Biochemist: The target is a HIT domain-containing protein from a Candidatus Saccharibacteria bacterium, possibly just one domain of it.

Target sequence: METKNDGQDVVVLETQYWRASLVSDQRSLGRMFVTLLEHKESLSELNEAEFRDLLFVTKSLEGSLRETYQPTHFNWSCLMNNAVRDCQPTHVHWHLHPRYDREVIVNGETFIDGNDDKIPHHASPETLEIIRSDLVNNIPEDI

Starting antibody Fv: VH: QVQLVQSGAEVKKPGASVKVSCKASGYSIDKSTINWVRQAPGQGLEWMGLINTYLDIINYAQKLQGRVTMTTDTSTSTAYMELRSLRSDDTAVYYCARGKNDPYLKYWGQGTLVTVSS VL: DIQMTQSPSSLSASVGDRVTITCKASQNIDRRLGWYQQKPGKAPKRLIYSNYPDGSGVPSRFSGSGSGTEFTLTISNLQPEDFATYYCQQGSGNPWTFGQGTKLEIK

Predicted complex (target, then binder):
Amino acid sequence: METKNDGQDVVVLETQYWRASLVSDQRSLGRMFVTLLEHKESLSELNEAEFRDLLFVTKSLEGSLRETYQPTHFNWSCLMNNAVRDCQPTHVHWHLHPRYDREVIVNGETFIDGNDDKIPHHASPETLEIIRSDLVNNIPEDI
Amino acid sequence: QVQLVQSGAEVKKPGASVKVSCKASGYSIDKSTINWVRQAPGQGLEWMGLINTYLDIINYAQKLQGRVTMTTDTSTSTAYMELRSLRSDDTAVYYCARGKNDPYLKYWGQGTLVTVSS
Amino acid sequence: DIQMTQSPSSLSASVGDRVTITCKASQNIDRRLGWYQQKPGKAPKRLIYSNYPDGSGVPSRFSGSGSGTEFTLTISNLQPEDFATYYCQQGSGNPWTFGQGTKLEIK
């Protein structure tokens, strides 16, 4: 199922319990899914270690995004809507949307964050790999 | 830069114990998972276990359960692996290793040869 | 435990050849697989993880592919420095099991 990004395409970070991967639609540059590796259907099923690990993930990803692209803020949401609509099992994952008040250029592509999140910007596979590589390289080694 | 430096080679008799150290620099050891992997002469890689003090996780390979202890000392940025009741088939090079933001082992120590002979 | 089986166990090839090494997982691991190169007396070196090269220092002649249970490391245009032992490792769940290794020898 396309809406369940299991990290097969463009992985930025994978910890004990979570995998963060870029989505092809970069309408906000650095947009990612952060997916729980063990199948669980709601946040209330998570244990303490999984939440501690999520804290590490947020520090890592936000730190890297700040260093790489200087977003103004980050929106995090845990949405199950598409799985239910498609009659698929829900699975815990976060949407991470970095937000910007300026354009950013990566590999010749211009990324403009509009206030309307419904207009997609599918980055080329080459550009996605450059974004991934830059973010991976800027993850802090000591958080 | 991330670096893992291990203690020197050891020769032990059967029944003894060995404690191998792995000193980390370029990162905080209490924020990562340290894996231990060994390799007997002419053989493949065998995962022994891992420790992550931040997540309160220690996992040992089942065949080593009861004989191995993995610890960290955050004040010296050093991980330790102790293997007890040594046998001749424990002769191997012992590595510490960690991932770079993933479970795949990017950073490896230089290895510590432990020889168990009478 | 997730078992990883490599094939072949060894192979001989000449400089300039193209070779493939296969790794099969006992269950679906998606793309969660690492490839390592090890030369005698040295620690393993990570080449590929989740089909990504480990960085700009890994020659483009190395590539990984596969998903689910079957994975392939391809080495094109073999160079003298590529003759080594190669291991796969699954990253799907503890214990992080390795394949038994594939020794690549010069013909």

With heavy chain (HC) and light chain (LC) each numbered sequentially, how does the design sit?

Structural biologist: All structures and binding effects here are computed, not measured. In CDR-H2, HC Tyr54, Leu55 and Asp56 gather around the target's helical Arg52, while HC Ile57 lies against target Gln16 and Tyr17. CDR-H3 pairs its backbone with the target's strand at Glu14, which also forms a salt bridge with LC Arg32. LC Arg31 rests on target Gln8 and Asp9, and LC Tyr52 on target Val11 and Arg132.

Biochemist: Would you expect HC Ser28 to Thr to help the antibody engage the target?

Structural biologist: Yes, it should help. In CDR-H1, serine only grazes target Asp142, while threonine grazes the target's tail from Glu141 to Ile143. HC Asn101 also gains a hydrogen bond to the target's Val12 backbone. Threonine keeps the hydroxyl and adds a methyl, though such light contacts hardly explain the gain. This becomes the parent sequence, our running best.

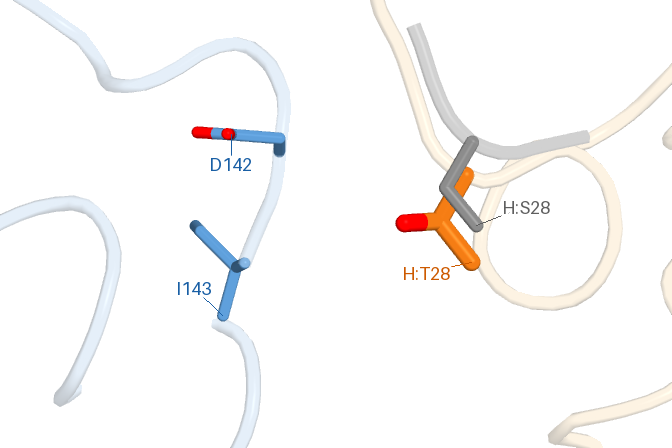
HC Ser28 to Thr near target Asp142 and Ile143, with the old side chain gray, the new one orange and target residues blue. Each close-up shows one of several predicted models, with close polar atoms joined by dashes; the description keeps to bonds found in a majority of the models.

Biochemist: Before I order HC Leu55 to Trp and Arg98 to Ser with LC Arg32 to Tyr and Tyr52 to Trp, do they hurt binding?

Structural biologist: Yes, predicted binding suffers badly. In the parent, HC Leu55 touches target Gln16, Arg52 and Asp53, and HC Arg98 pairs with target Glu141. LC Arg32 sits near target Arg19, and LC Tyr52 bonds to the target's backbone at Asp9 and Val11. The variant cannot be placed reliably, so its contacts are unknown. Added bulk or the lost charge pair could be responsible.

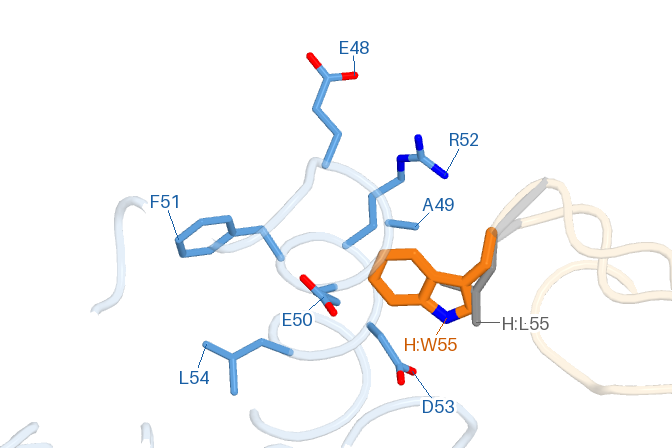
HC Leu55 to Trp, laid onto the earlier pose, beside target residues Glu48 to Leu54.

Biochemist: Characterise the binding outcome of HC Tyr54 to Met.

Structural biologist: Impaired binding is predicted. Tyrosine lies against target Arg52 and hydrogen-bonds to its backbone. Methionine keeps a bond through its own main chain but loses the other contacts, leaning on target Phe56 instead. A flexible thioether seems a poor substitute for a flat ring with a hydroxyl.

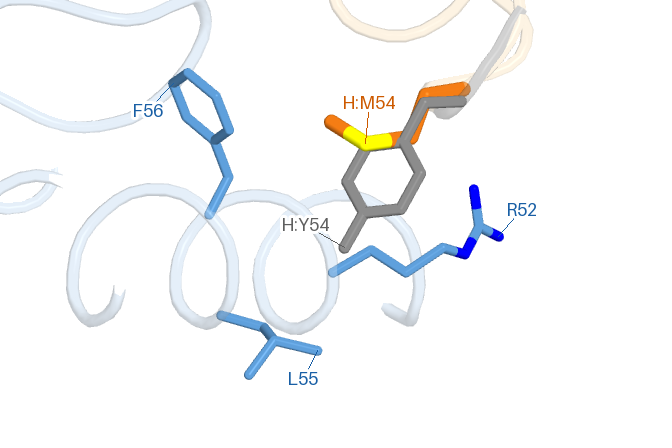
HC Tyr54 to Met with target Arg52, Leu55 and Phe56.

Biochemist: Should LC Arg32 to Tyr, on its own, help engagement?

Structural biologist: No, it should hinder it. This CDR-L1 arginine sits close to another positive charge, target Arg19. Tyrosine removes that repulsion, rests on Arg19 and hydrogen-bonds to it and to target Asp9. However, HC Val2 loses target Glu141, and HC Asn101 loses its bond to target Val12. Those distant losses may outweigh the local gains.

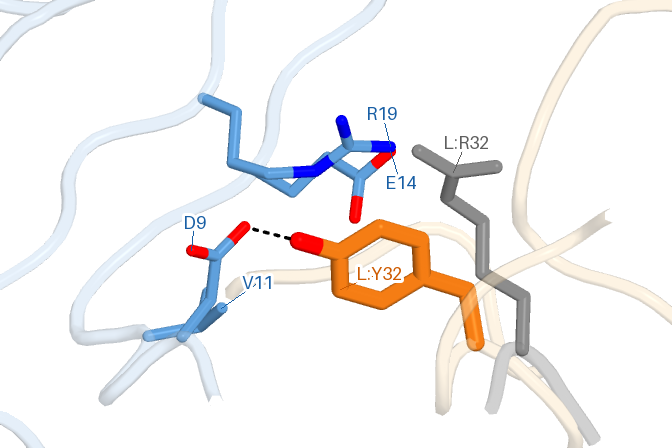
LC Arg32 to Tyr with target Asp9, Val11, Glu14 and Arg19.

Biochemist: Does it hurt to combine HC Ser32 to Tyr, Lys100 to Arg and Asp102 to Ile with LC Arg31 to Asp?

Structural biologist: No, it is predicted to help, and the pose shifts. HC Ser32 had no stable contact, whereas tyrosine reaches target Phe56 and Asp142 and bonds to the backbone of Glu141 and Ile143. In CDR-H3, HC Arg100 replaces lysine's glancing contacts with a salt bridge to target Asp53 and packing against Phe56. HC Ile102 covers target Leu13 and Glu14, removing an acid that only brushed that glutamate.

LC Asp31 gives up arginine's bond to target Gln8 for a salt bridge with Arg19, though it lies near the acidic Asp9. Better packing and charge matching probably contribute, but no single mutation can take the credit. All four enter the parent sequence.

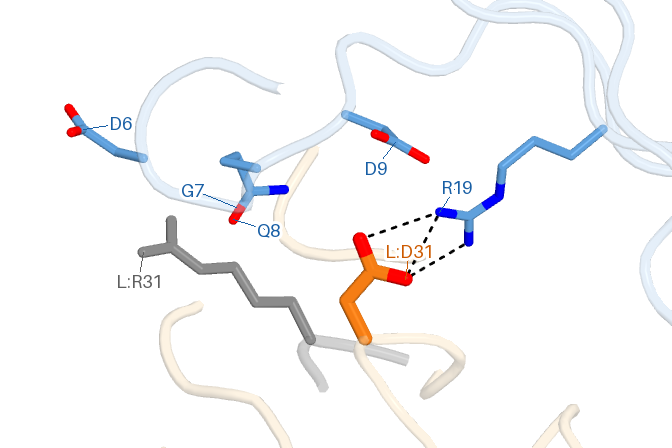
LC Arg31 to Asp with target Asp6, Gly7, Gln8, Asp9 and Arg19.

Biochemist: How would you characterise LC Tyr49 to Ile?

Structural biologist: Predicted binding is impaired. This framework tyrosine touches and hydrogen-bonds to target Glu14. Isoleucine, shorter and without a hydroxyl, makes no lasting contact, which plausibly explains the loss. HC Arg100 also moves from target Asp53 and Phe56 toward Glu141.

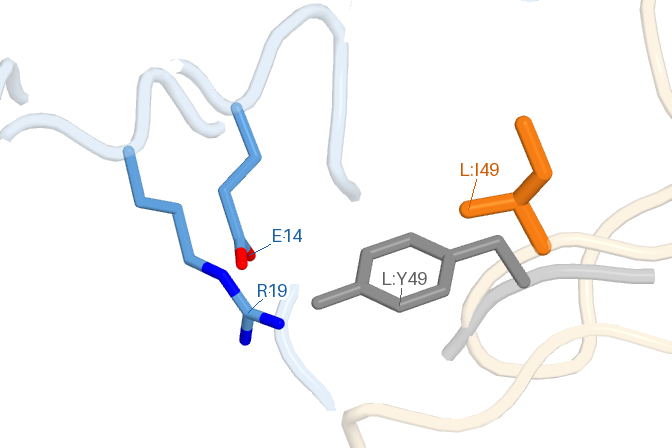
LC Tyr49 to Ile with target Glu14 and Arg19.

Biochemist: Would you expect help from HC Tyr54 to Gln together with LC Asn51 to His, Tyr52 to Trp and Gly91 to Leu?

Structural biologist: No, they should hinder engagement severely. HC Gln54 keeps only a main-chain bond to target Arg52. LC His51 touches target Gln8 without asparagine's hydrogen bond, and LC Leu91 loses glycine's faint contact with target Glu14. LC Trp52 retains tyrosine's neighbours, adding target Asp9 and a bond to Glu129. Losing HC Tyr54 is a reasonable suspect, given the methionine result, but this round cannot isolate it.

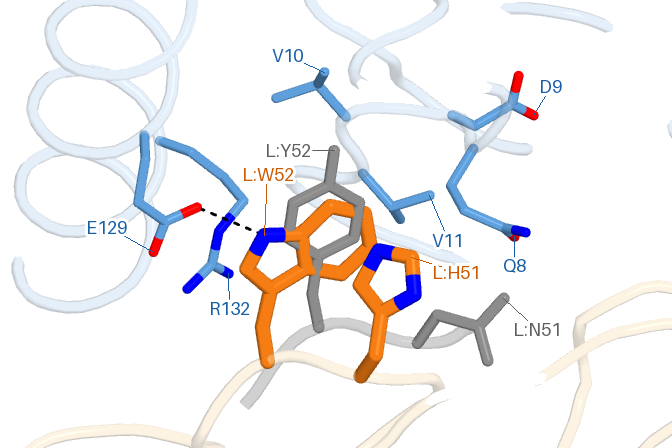
LC Tyr52 to Trp and Asn51 to His with target Gln8 to Val11, Glu129 and Arg132.

Biochemist: Before HC Tyr54 to Arg goes on the order sheet, does it hurt?

Structural biologist: Yes, modelled binding suffers. Arginine loses the ring's packing against target Arg52, instead pairing with Asp53 and touching Phe56. HC Arg100 leaves those same two residues for the target's tail, so the contacts merely change hands. As with methionine, reaching Phe56 apparently does not replace tyrosine's hold on Arg52.

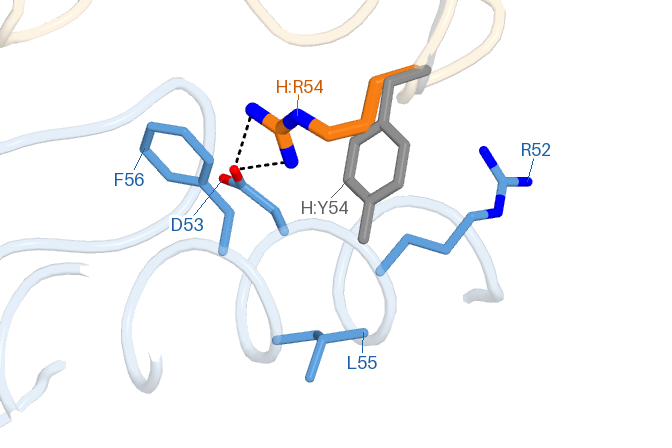
HC Tyr54 to Arg with target Arg52, Asp53, Leu55 and Phe56.

Biochemist: Characterise HC Arg100 to Lys and Ile102 to Asn, combined with LC Gly91 to Val and Gly93 to Asn.

Structural biologist: Predicted binding is essentially unchanged. HC Lys100 trades target Asp53 and Phe56 for a salt bridge with Glu141 and a bond to the Asn137 backbone. HC Asn102 only skims target Glu14, losing isoleucine's packing, and neither new CDR-L3 residue holds the target. Gains and losses may cancel, so HC Arg100 and Ile102 may not be indispensable. The parent sequence stays.

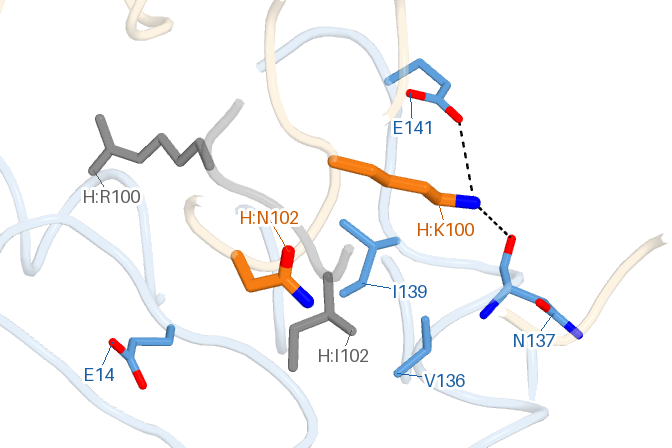
HC Arg100 to Lys and Ile102 to Asn, with the old binder laid onto the new pose, near target Glu14, Val136, Asn137, Ile139 and Glu141.

Biochemist: Would HC Ile57 to Pro help the antibody engage?

Structural biologist: No, it should hinder it. Isoleucine lies against target Gln16 and Tyr17, and proline holds neither. HC Leu55 also loses target Gln16, although HC Asp56 gains a bond to Tyr17. Proline's short reach and constrained backbone probably both matter.

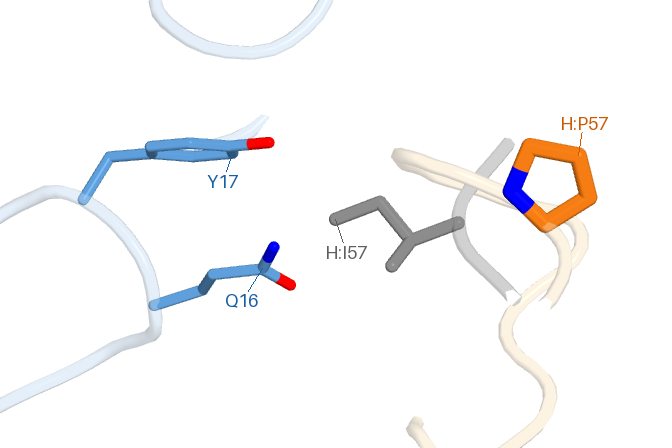
HC Ile57 to Pro with target Gln16 and Tyr17.

Biochemist: Is there any harm in HC Tyr32 to Leu with LC Asp31 to Gly, Ser50 to Tyr and Tyr52 to His?

Structural biologist: Yes, predicted binding falls sharply. HC Leu32 loses all of tyrosine's contacts with target Phe56 and the tail, and HC Thr28 and Arg98 lose their tail bonds too. LC Gly31 cannot pair with target Arg19. LC Tyr50 drops serine's bond to target Gln8 but keeps Arg19 and adds Val11 and Glu14. LC His52 has less packing than tyrosine, while bonding to target Asp9 and Glu129. The released tail and lost salt bridge are likely causes, though neither is isolated.

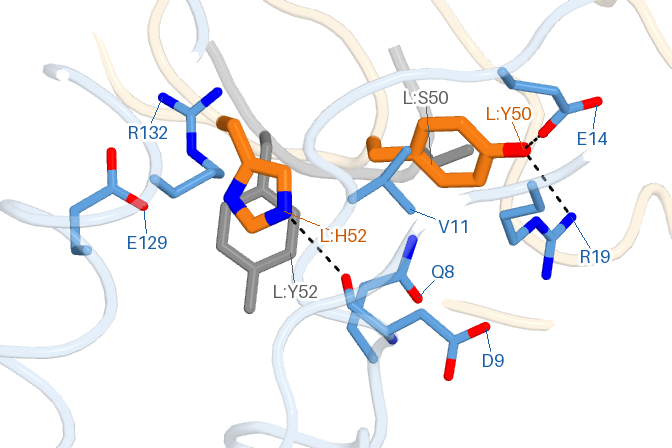
LC Tyr52 to His and Ser50 to Tyr with target Gln8, Asp9, Val11, Glu14, Arg19, Glu129 and Arg132.

Biochemist: What is the binding outcome of LC Gly55 to Leu?

Structural biologist: Impaired, by prediction. This CDR-L2 glycine scarcely meets target Asn137, while leucine presses against the helix at Val136 and Asn137. HC Arg100 moves to the tail, and HC Lys106 loses its salt bridge with target Glu141. The extra packing does not pay, perhaps because the loop needs glycine's flexibility.

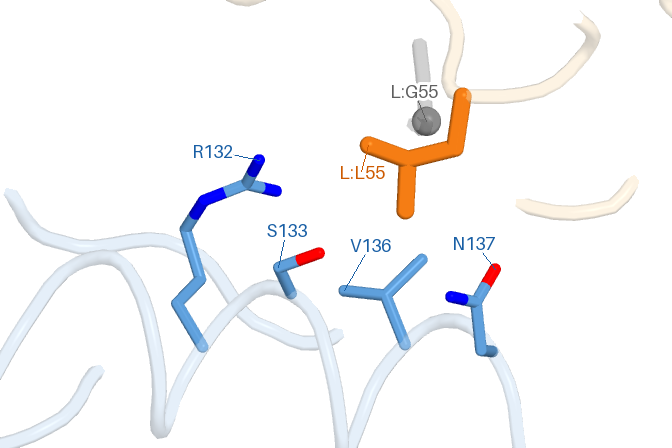
LC Gly55 to Leu with target Arg132, Ser133, Val136 and Asn137.

Biochemist: Should HC Leu55 to Val and Arg100 to Asn, plus LC Tyr52 to Phe and Pro53 to Ala, help engagement?

Structural biologist: No, they should hinder it. HC Val55 keeps most of leucine's neighbours but no longer touches target Arg52. HC Asn100, now uncharged, loses target Asp53 and Phe56 and just brushes Glu141. LC Phe52 keeps target Glu129 and Arg132 but loses Gln8 and Val10, and LC Ala53 remains marginal, like proline. Trimming several side chains seems to thin the interface, with no clear single cause.

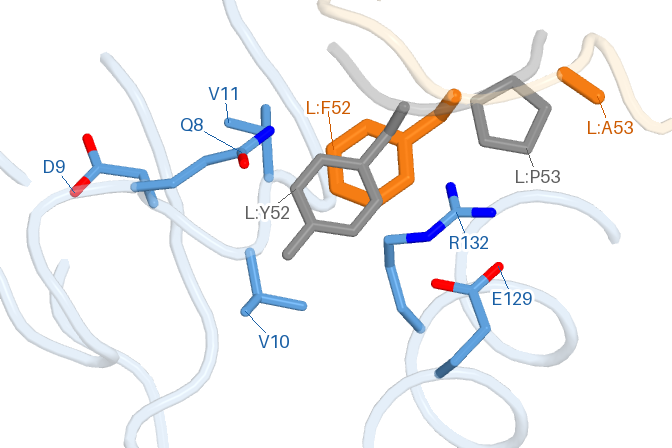
LC Tyr52 to Phe and Pro53 to Ala with target Gln8 to Val11, Glu129 and Arg132.

Biochemist: Before I order LC Asn51 to Thr, does it hurt binding?

Structural biologist: No, it is predicted to help. Asparagine hydrogen-bonds to target Gln8, which threonine hardly touches. HC Arg100 leaves target Asp53 and Phe56 to bond with the backbone of Val136, Asn137 and Ile139, and HC Lys31 no longer sits near target Lys59. Similar arginine movements accompanied poorer variants, so the contacts don't fully explain this gain. Threonine joins the parent sequence.

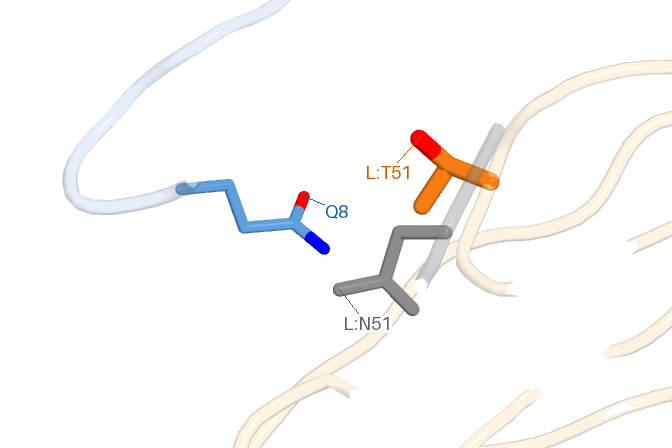
LC Asn51 to Thr with target Gln8.

Biochemist: Characterise the outcome of LC Asn94 to Tyr.

Structural biologist: Weaker binding is predicted. This CDR-L3 asparagine has no stable partner, and tyrosine reaches target Gln16 with a hydrogen bond. But HC Leu55 loses target Tyr17, and HC Asn101 loses target Val12 and Val136. One new peripheral bond seems to come at the expense of established contacts.

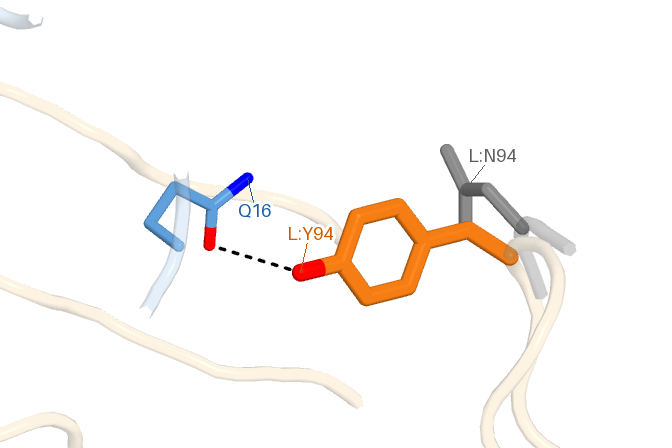
LC Asn94 to Tyr with target Gln16.

Biochemist: Would you expect LC Thr51 to Tyr to help?

Structural biologist: No, it should hinder engagement. The ring lies against target Gln8, which threonine only grazed, and LC Tyr52 picks up target Lys4. Meanwhile HC Asn101 loses target Val136, and HC Lys31 again approaches target Lys59. Closer contact with Gln8, whether by asparagine or tyrosine, appears to bring no benefit.

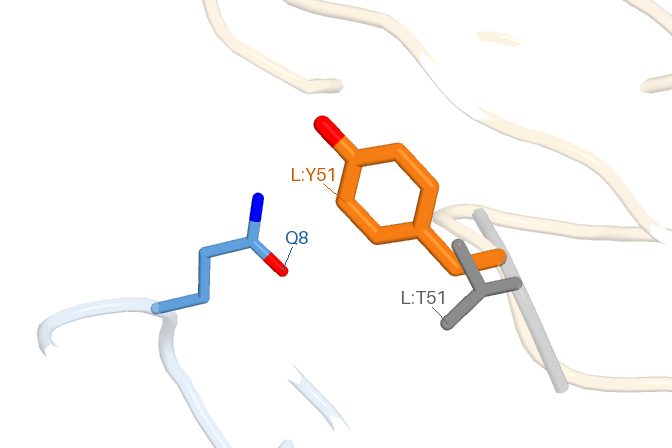
LC Thr51 to Tyr with target Gln8.

Biochemist: If I order LC Gly55 to Asn, does binding suffer?

Structural biologist: Yes, in the prediction it does. Glycine makes no lasting contact here, while asparagine bonds to target Asn137 and the Ser133 backbone. HC Asn101 again loses target Val136. Both a polar and a nonpolar replacement add contacts yet fare worse, suggesting that glycine's small size or backbone freedom matters.

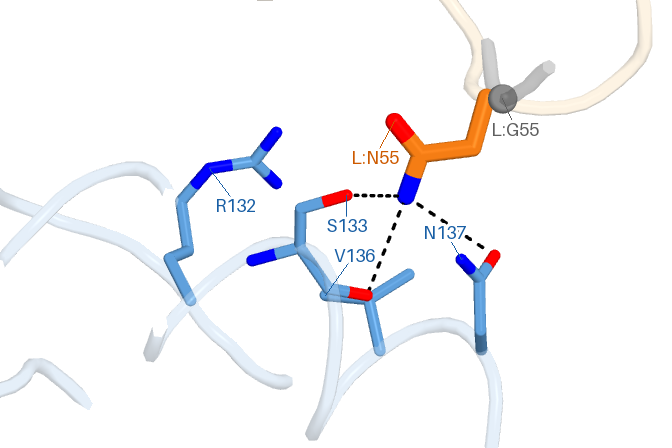
LC Gly55 to Asn with target Arg132, Ser133, Val136 and Asn137.

Biochemist: Which design comes out best overall?

Structural biologist: The one carrying HC Thr28, Tyr32, Arg100 and Ile102 with LC Asp31 and Thr51. Its predicted binding is far better than the starting design's, and its interface is modelled with confidence.

Final sequence: VH: QVQLVQSGAEVKKPGASVKVSCKASGYTIDKYTINWVRQAPGQGLEWMGLINTYLDIINYAQKLQGRVTMTTDTSTSTAYMELRSLRSDDTAVYYCARGRNIPYLKYWGQGTLVTVSS VL: DIQMTQSPSSLSASVGDRVTITCKASQNIDDRLGWYQQKPGKAPKRLIYSTYPDGSGVPSRFSGSGSGTEFTLTISNLQPEDFATYYCQQGSGNPWTFGQGTKLEIK

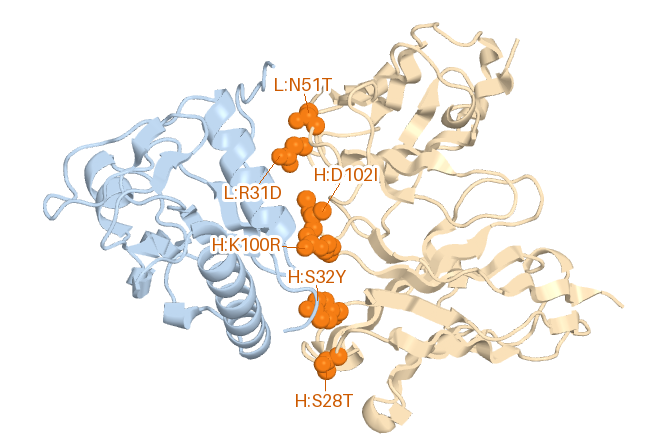
The final complex, with the target pale blue, the binder pale orange and side chains that differ from the start as orange spheres.

Biochemist: So what does this target want from a binder?

Structural biologist: The predictions favor a grip on its acidic tail, with hydroxyl-bearing HC Thr28, Tyr32 and Tyr107 and positively charged HC Arg98 and Arg100 around target Glu141 to Ile143. Several of those residues arrived together or were never varied alone, so their individual worth is uncertain. Target Arg52 suits tyrosine at HC 54, and target Gln16 and Tyr17 suit the aliphatic HC Leu55 and Ile57.

Along the target's strand, the best model has HC Asn101 bonding to the backbone and HC Ile102 and Pro103 covering Glu14. LC Arg32 pairs with that glutamate, and LC Asp31 with target Arg19. Tyrosines at LC 49 and 52 meet target Arg132, while LC 51 does best as a small threonine and LC 55 as glycine.

The predictions argue against giving up those tyrosines, putting proline at HC 57, or enlarging LC 51, 55 or 94 to reach more target. A new contact at the edge often comes with the loss of an established one elsewhere.